# Replacing residues in a minibinder against an Lrp/AsnC family transcriptional regulator

The target is an Lrp/AsnC family transcriptional regulator from Pseudomonadota.

Target sequence: MEKLTNIDLKILEVLQREGDITNVRLAELVGLSPSPCLQRVRRLRQSGYISDVTAILNLKKIANYVTVYCQIRLSEQTMRQFSVFEAAIARIPEAVECGMTGGEYDYIVKFVVRDMEHFSELSTLMMEMDIGIKNISFNVEVKKVKNAFEMPLQALLAKKR

Starting binder sequence: MSELEKARKETKKVFKIFGELVELMKAGDYEKLKEKFENNFLSSNILQIFYDKETNTLSAKMFKDKKELKKKQ

A model of the two together, with the target as the first chain:
Amino acid sequence: MEKLTNIDLKILEVLQREGDITNVRLAELVGLSPSPCLQRVRRLRQSGYISDVTAILNLKKIANYVTVYCQIRLSEQTMRQFSVFEAAIARIPEAVECGMTGGEYDYIVKFVVRDMEHFSELSTLMMEMDIGIKNISFNVEVKKVKNAFEMPLQALLAKKR
Amino acid sequence: MSELEKARKETKKVFKIFGELVELMKAGDYEKLKEKFENNFLSSNILQIFYDKETNTLSAKMFKDKKELKKKQ
């Protein structure tokens, strides 16, 4: 793993909060002159530490929506069944996050839909597809308590004994 | 109307009630939520709604097979 310096980490922390920051402003915040700062940012991008730059939408101002968290159990826990389900979920734009877990359920999926009628149609179609779903347990998000996009780099890189 | 079409219609009715319960929960109107939960038919061949009054948690479960639905008490 390539070594990240403390200045590199400061750059990453600022960029994940202000992805459209100017290089001059970024350099000021991290204590560099503009040319060395620009070179470090380019290196971080070329090395793959910064994978993408995208906009974060204020979806509440754009649309009415409902967020539904689903836990999905497959009939079989085989690599073939996992591949079939995962290929299907990848083609559902309303499924905005999907993680494979252990325990009673195989997947946790976050859906964003227009309303519960939309989710009813989507979930019913998914149950009718031949993709191995045994059951779906779901809850609707009634309040978003935290909406953090900043990764906790300090905590993740903290030394352990 | 086929059995499948009847099951879909019944499930849609239960989903509609679930949506109304969600709106009450968003509004914090737990007394109306409890009343509506207790006074409505909340299952179909493949869908069951659950409400835990101790935690004020609303959830639902869909099953591929109605035998799995009957296993719930």
């Amino acid at each position: 793993m390539e070594k990240l310096t403390n200045i590199d980490l400061k750059i990453l922390e600022v960029l994940q909060r202000e992805g459209d920051i100017t290089n001059v402003r970024l350099a000021e915040l991290v204590g560099l002159s503009p040319s060395p700062c620009l070179q470090r940012v380019r290196r971080l991008r070329q090395s793959g530490y910064i994978s993408d730059v995208t906009a974060i939408l204020n979806l509440k101002k754009i649309a009415n929506y409902v967020t539904v968290y689903c836990q999905i159990r497959l009939s079989e826990q085989t690599m073939r069944q996992f591949s079939v389900f995962e290929a299907a979920i990848a083609r559902i734009p309303e499924a905005v996050e999907c993680g494979m877990t252990g325990g009673e359920y195989d997947y946790i999926v976050k859906f964003v839909v227009r309303d519960m009628e939309h989710f009813s149609e989507l979930s019913t179609l998914m149950m009718e597809m031949d993709i191995g779903i045994k059951n779906i347990s779901f809850n609707v998000e009634v309040k978003k308590v935290k909406n953090a996009f900043e990764m906790p780099l300090q905590a993740l890189l903290a030394k352990k004994r | 109307m086929s059995e499948l079409e009847k099951a879909r219609k019944e499930t849609k009715k239960v989903f509609k009630i679930f949506g109304e319960l969600v709106e009450l929960m968003k509004a914090g109107d737990y007394e109306k939520l409890k009343e509506k939960f207790e006074n409505n038919f909340l299952s179909s061949n493949i869908l069951q709604i659950f409400y835990d009054k101790e935690t004020n948690t609303l959830s639902a479960k869909m099953f591929k097979d109605k035998k799995e639905l009957k296993k719930k008490q």

Every structure and outcome here is a computer prediction, and nothing is measured in a lab.

## Variant 1: Asp for Phe15, Thr for Ser59

The binder takes aspartate in place of Phe15 and threonine in place of Ser59. Phe15, on the first helix, rests against target Met116, Phe119, Ser120 and Phe138, while Ser59, on the second strand, grazes target Phe138 and Asn139.

In this binder, the pair greatly reduces predicted binding, so the starting design remains the incumbent, the best so far. No reliable complex emerges, plausibly because a charge replaces a ring in a greasy patch.

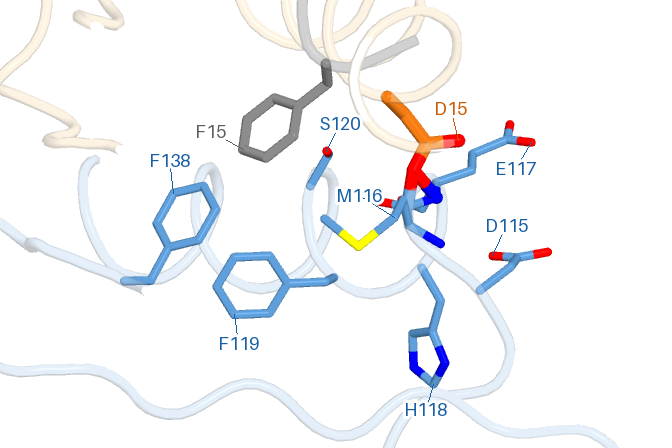
Aspartate in place of Phe15 near target Met116, Phe119 and Phe138, with the old side chain gray, the new one orange and target residues blue. These views use one predicted model apiece and draw its polar contacts as dashes; the text follows the consensus of the predictions, so the two can differ.

## Variant 2: Met for Val22, Val for Phe63

This variant puts methionine in place of Val22, which touches target Val140, and valine in place of Phe63, which lies against target Asn135.

The replacements leave the modelled hold looser than the incumbent's. The binder's placement is uncertain, so contacts cannot show which is responsible.

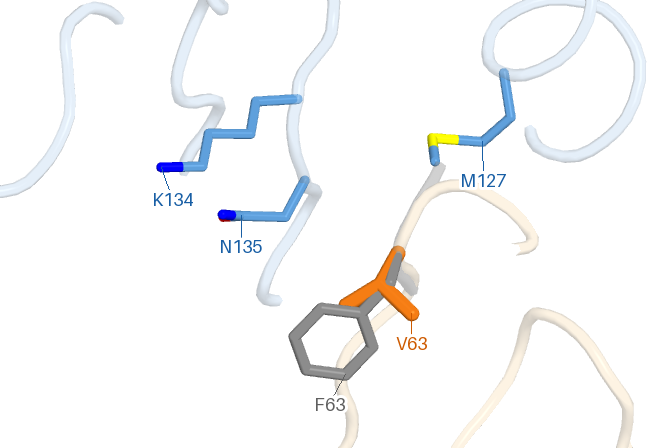
Valine in place of Phe63, beside target Lys134 and Asn135.

## Variant 3: Leu for Val22, Thr for Ser59, Gln for Met62

The binder gets leucine in place of Val22, threonine in place of Ser59 and glutamine in place of Met62. The first two sit by target Val140 and Asn139. Met62 contacts target Ser123, Met127 and Phe138, and its backbone pairs with target Ile136.

Following these replacements, predicted binding is sharply reduced. There is no dependable structure, but a polar amide may suit the surface around target Met127 poorly.

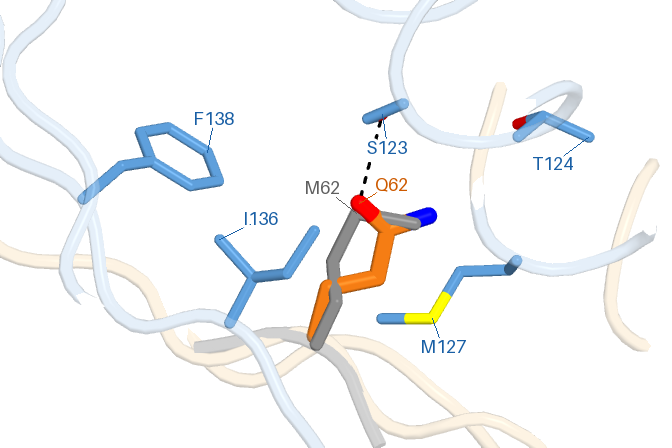
Glutamine in place of Met62, near target Ser123, Met127 and Phe138.

## Variant 4: Ala for Leu4, Tyr for Phe15, Tyr for Lys61

Here the binder has alanine in place of Leu4 and tyrosine in place of both Phe15 and Lys61. Leu4 has no lasting contact, Phe15 fills the patch around target Phe119, and Lys61 hydrogen-bonds to target Tyr105 and touches target Ser137.

The model says the combination weakens the interface, and it cannot place the binder with confidence. Burying a hydroxyl at position 15 is one possible cost.

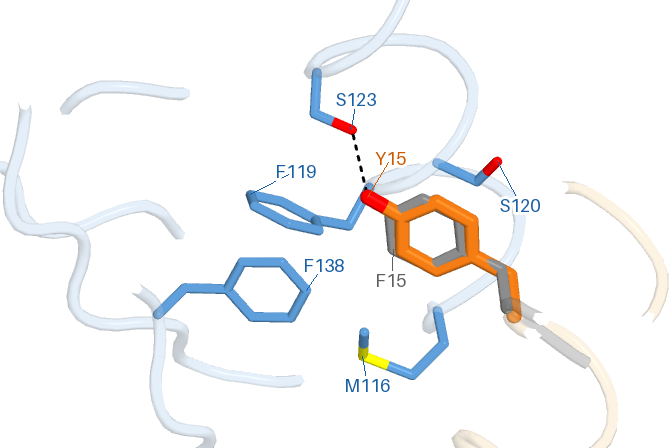
Tyrosine in place of Phe15, among target Met116, Phe119, Ser120 and Phe138.

## Variant 5: Tyr for Lys61, Gln for Met62

Tyrosine in place of Lys61 now accompanies glutamine in place of Met62. The old lysine reaches target Tyr105 and Ser137, and the methionine target Ser123, Met127 and Phe138.

In this binder, the pair reduces computed binding, again without a trustworthy structure. The loss is smaller than in variant 3, suggesting that Gln62 does not account for all of that drop.

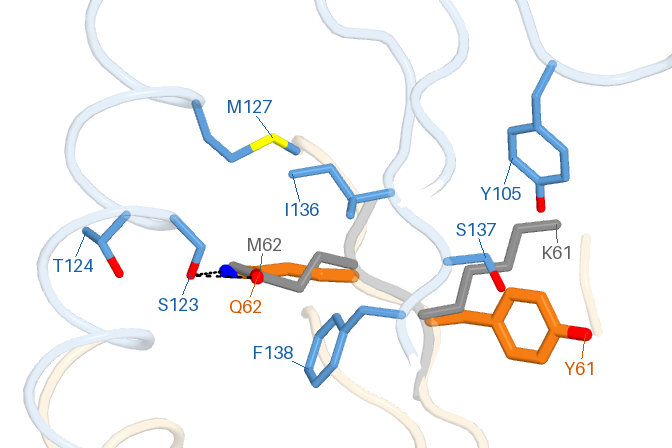
Tyrosine in place of Lys61 and glutamine in place of Met62, near target Tyr105, Met127 and Ser137.

## Variant 6: Leu for Thr57, Gly for Ala60, Val for Lys61

The binder's second strand takes leucine in place of Thr57, glycine in place of Ala60 and valine in place of Lys61. Thr57 brushes target Asn139, Ala60 meets target Phe138 through packing and a backbone hydrogen bond, and Lys61 bonds to target Tyr105.

These replacements leave the predicted hold tighter, and the variant becomes the incumbent. Leu57 reaches target Val142, Gly60 keeps only the backbone bond, and Val61 rests on target Ser137 without the bond to Tyr105. Elsewhere, binder Lys16 and Met25 gain contacts with target Glu117 and Val140, respectively. Added nonpolar packing and valine's preference for strands may both contribute.

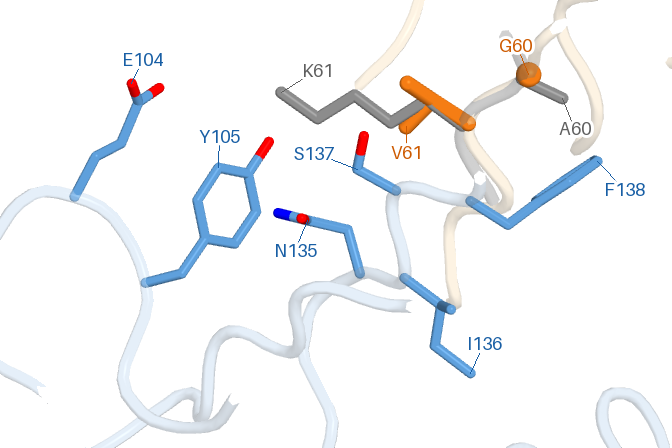
Valine in place of Lys61 and glycine in place of Ala60, near target Tyr105, Ser137 and Phe138.

## Variant 7: Ile for Leu57, Glu for Gly60

Next come isoleucine in place of Leu57, which touches target Val142, and glutamate in place of Gly60, whose backbone pairs with target Phe138.

Following the change, expected binding is greatly reduced. No clear arrangement emerges, but a long, charged side chain beside the target's phenylalanine could disrupt the strand pairing.

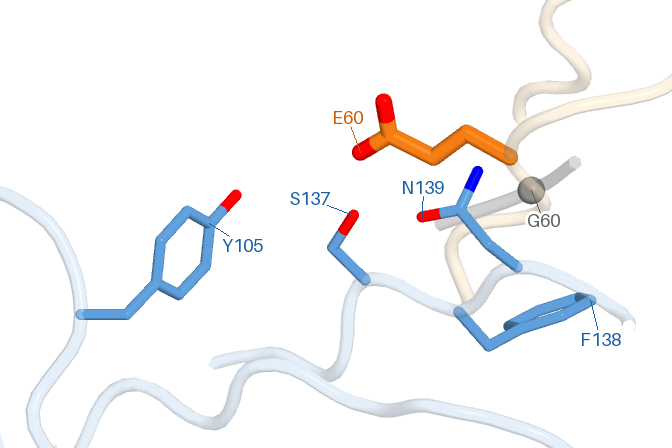
Glutamate in place of Gly60 near target Ser137 and Phe138, with the variant laid onto the incumbent's pose.

## Variant 8: Ile for Val61, Glu for Lys70

The binder receives isoleucine in place of Val61, which contacts target Ser137, and glutamate in place of Lys70, a third-helix residue with no regular target partner.

The model says the pair strengthens the interface, and both are carried forward. Ile61 spans target Asn135 and Ser137, while Glu70 stays unengaged. Binder Lys26 gains a hydrogen bond to the backbone of target Tyr65, and binder Glu68 meets target Lys134. Isoleucine's extra carbon probably covers the target strand better, though the charge reversal could also help.

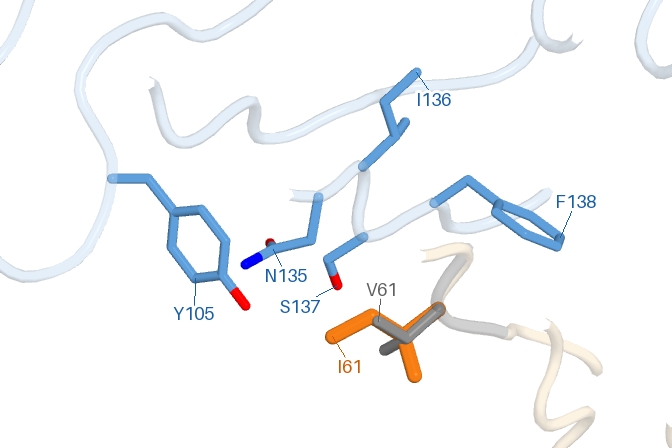
Isoleucine in place of Val61, beside target Asn135 and Ser137.

## Variant 9: Tyr for Leu58, Thr for Ile61

This variant has tyrosine in place of Leu58, which skims target Asn139 and Val140, and threonine in place of Ile61, which covers target Asn135 and Ser137.

The pair leaves the computed hold looser than the incumbent's. Tyr58 packs and hydrogen-bonds with target Asn139 and Val140, but Thr61 hardly reaches the target strand. Binder Met25 and Ser59 also lose their packing against target Val140 and Asn139, respectively. The lost packing seems to outweigh the new bonds.

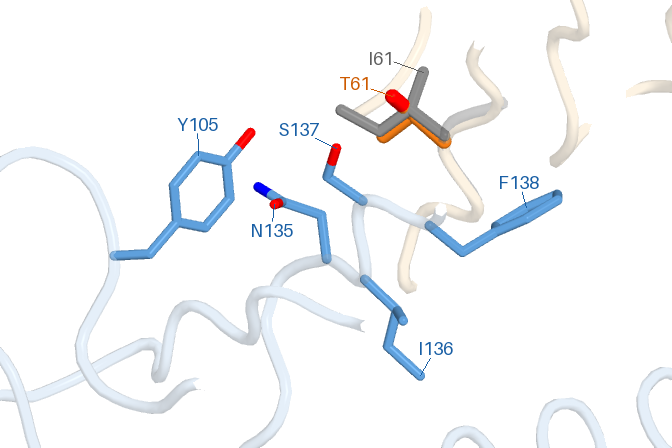
Threonine in place of Ile61, beside target Asn135 and Ser137.

## Variant 10: Leu for Met62, Phe for Lys72

The binder takes leucine in place of Met62, which now leans on target Met127, and phenylalanine in place of Lys72, which forms a salt bridge with target Glu104.

In this binder, the pair boosts predicted binding, giving a new incumbent. Leu62 touches target Ser123 as well as Met127 and keeps the backbone bond to target Ile136. Phe72 gives up the salt bridge and finds no stable partner, so leucine's fit is the likelier cause.

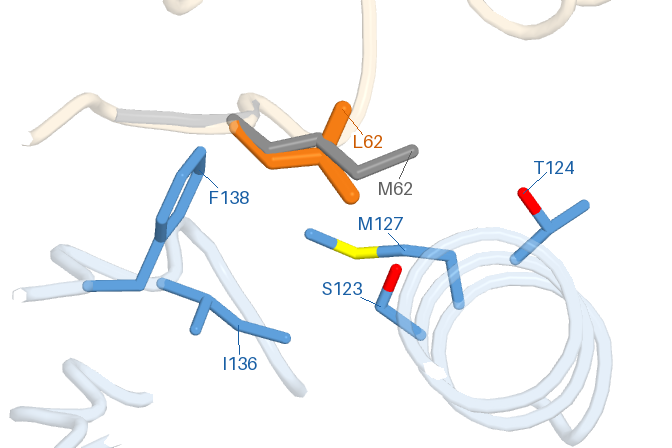
Leucine in place of Met62, near target Ser123, Met127 and Ile136.

## Variant 11: Val for Leu47, Thr for Leu57, Thr for Ser59

The binder's strands get valine in place of Leu47 and threonine in place of both Leu57 and Ser59. The old residues touch target Phe138, Val142 and Asn139, respectively.

Following these replacements, modelled binding falls steeply. Val47 still meets target Phe138 and Thr59 hydrogen-bonds to target Asn139, but Thr57 lets go of target Val142. Although binder Lys26 and Leu58 gain contacts, Arg8, Lys16 and Val22 lose packing against the target helix. The strand changes may unsettle the binder's first helix.

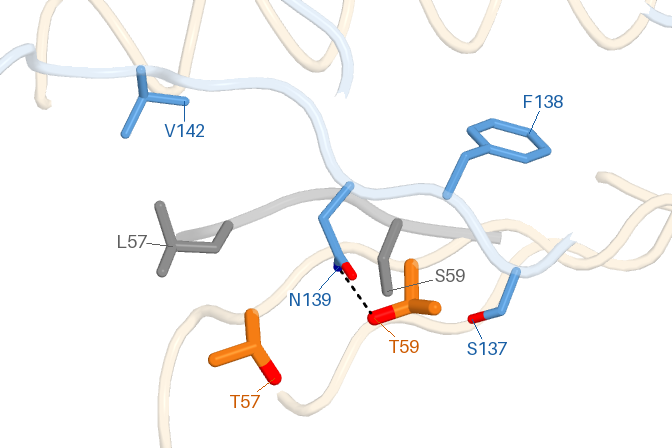
Threonine in place of both Ser59 and Leu57, near target Asn139 and Val142.

## Variant 12: Lys for Leu4, Glu for Lys53

Here the binder has lysine in place of Leu4, on the first helix, and glutamate in place of Lys53, in a loop. Neither old residue consistently touches the target.

The replacements leave the predicted hold looser. The new residues are equally unengaged, so contacts do not explain the loss.

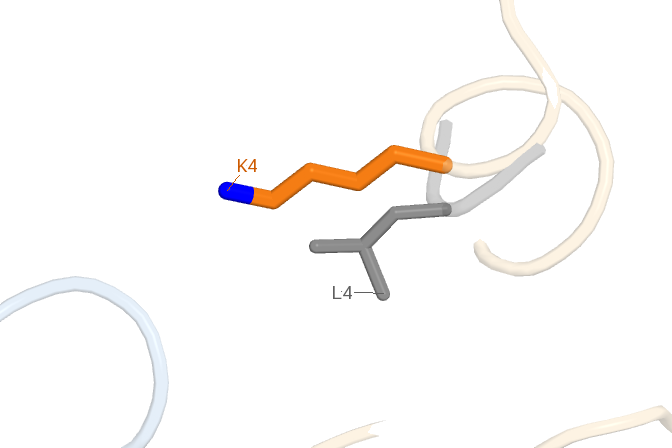
Lysine in place of Leu4, with no target residue close enough to draw.

## Variant 13: Lys for Leu62, Met for Glu68

This variant puts lysine in place of Leu62, which sits against target Ser123 and Met127, and methionine in place of Glu68, which touches target Lys134.

The model says the pair greatly weakens the interface. Lys62 hydrogen-bonds to target Ser123 and Thr124 and still meets target Met127 and Ile136, while Met68 loses target Lys134. The new bonds probably fail to repay the cost of partly burying a charge, and removing an acid near the target's lysine may add to the loss.

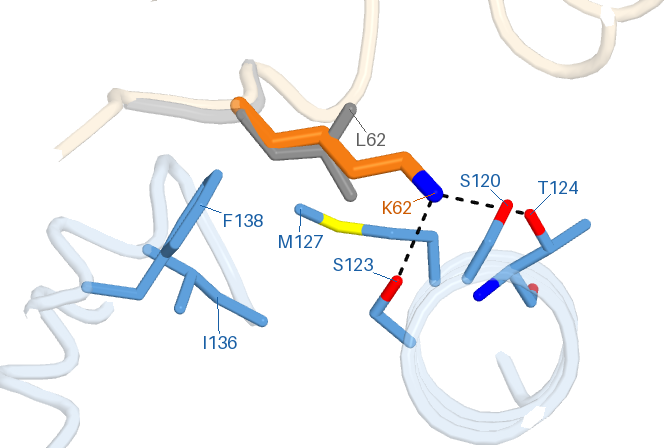
Lysine in place of Leu62, near target Ser123, Thr124 and Met127.

## Variant 14: Lys for Leu4, Ala for Gly19, Thr for Ser59

The binder receives lysine in place of Leu4, alanine in place of Gly19 and threonine in place of Ser59. Leu4 has no steady partner, Gly19 grazes target Met116, and Ser59 rests on target Asn139.

In this binder, the trio sharply reduces expected binding. Lys4 stays free and Ala19 still grazes target Met116, but the binder shifts and Thr59 loses contact. Binder Arg8, Phe15 and Lys16 shed packing against the target helix. An extra methyl at position 19 or 59 may force the move.

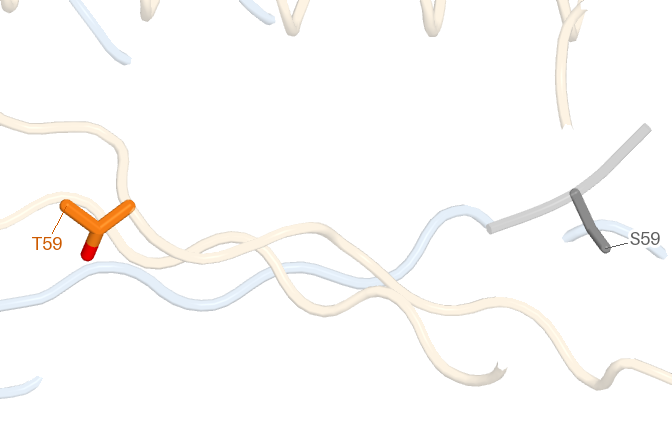
Threonine in place of Ser59, with the old binder laid onto the new pose and no target residue near enough to draw.

## Variant 15: Asn for Ile46, Val for Leu47

Next are asparagine in place of Ile46, a binder loop residue without lasting target contact, and valine in place of Leu47, which touches target Phe138.

The pair leaves the modelled hold much looser. Asn46 stays off the target, Val47 retains its contact, binder Leu62 gains packing on target Ile136, and binder Arg8 loses packing on target Glu128. These small changes hardly explain the drop, so the binder's own fold may be affected.

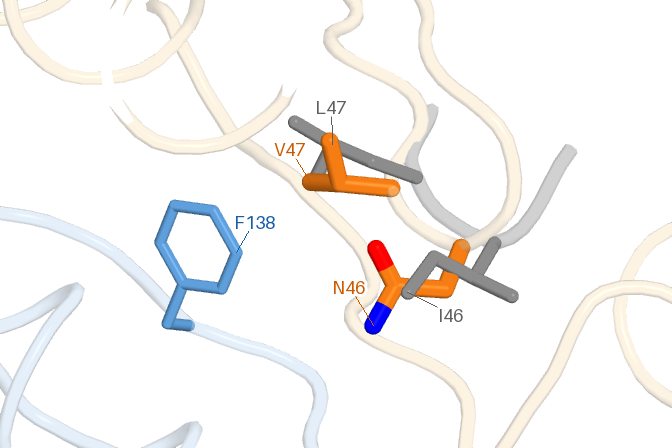
Valine in place of Leu47 and asparagine in place of Ile46, with target Phe138.

## Variant 16: His for Phe15, Ile for Glu23, Asp for Ser59

The binder takes histidine in place of Phe15, isoleucine in place of Glu23 and aspartate in place of Ser59. Phe15 occupies the patch around target Phe119, Glu23 brushes target Val66, and Ser59 contacts target Asn139.

Following these replacements, predicted binding is greatly reduced, and no credible complex forms. As with aspartate and tyrosine, added polarity at position 15 is a reasonable suspect.

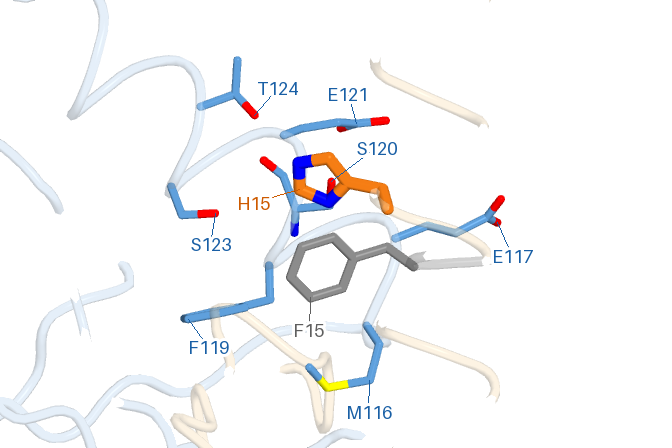
Histidine in place of Phe15 near target Met116, Phe119 and Ser120, with the variant laid onto the incumbent's pose.

## Variant 17: Leu for Ile17, Thr for Ser59

This variant has leucine in place of Ile17, which lacks a regular target contact, and threonine in place of Ser59, which lies against target Asn139.

The model says the pair severely weakens the interface, leaving the binder's position unresolved. Every variant containing Thr59 fares much worse, which suggests that branching fits poorly here, although this replacement is never tested alone.

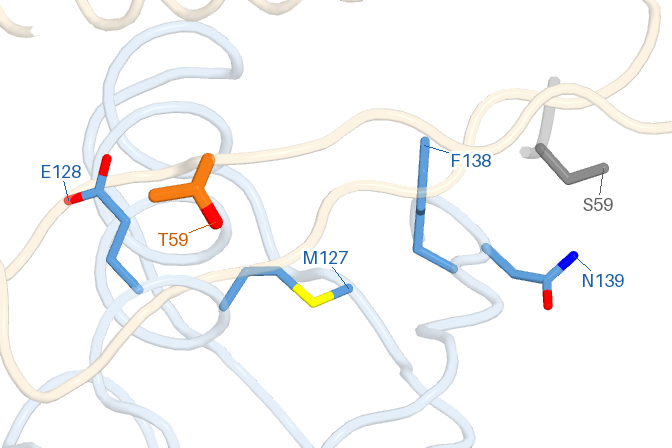
Threonine in place of Ser59, with target Phe138 and Asn139 and the variant laid onto the incumbent's pose.

## The resulting design

Variant 10 is the best overall, with a confidently modelled interface and predicted binding far better than the starting design's. It carries forward Leu57, Gly60, Ile61, Leu62, Glu70 and Phe72.

Final binder sequence: MSELEKARKETKKVFKIFGELVELMKAGDYEKLKEKFENNFLSSNILQIFYDKETNLLSGILFKDKKELEKFQ

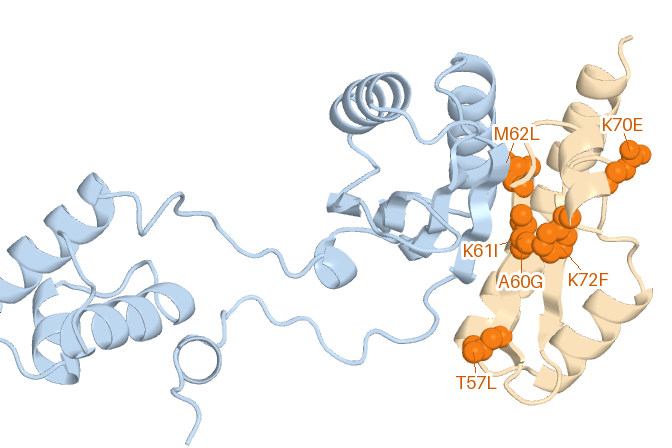
The whole final complex, with the target pale blue, the binder pale orange and side chains that differ from the start as orange spheres.

## What this target wants from a binder

The predictions favor a binder that pairs its backbone with target Phe138, Ile136 and Lys134, here through binder positions 60, 62 and 64. Along that stretch they favor leucine at 57 to reach target Val142, serine at 59, a very small residue at 60, a branched hydrophobe such as isoleucine at 61, and leucine at 62 against target Met127.

They also favor nonpolar cover over target Met116, Phe119, Phe138, Val140 and Val142. Binder Phe15, Phe18, Val22 and Met25 supply it from the first helix, helped by Leu47 and Ile49 on the first strand. Around the edges, binder Arg8 forms a salt bridge with target Glu128, binder Lys26 bonds to the backbone of target Tyr65, and binder Lys16 and Glu68 lie against target Glu117 and Lys134, respectively.

The predictions disfavor more polar side chains at binder positions 15 and 62, glutamate at 60, valine at 47 and threonine at 59. Because replacements always come in groups, each preference is an inference. Across these variants, new hydrogen bonds do not appear to make up for lost nonpolar packing.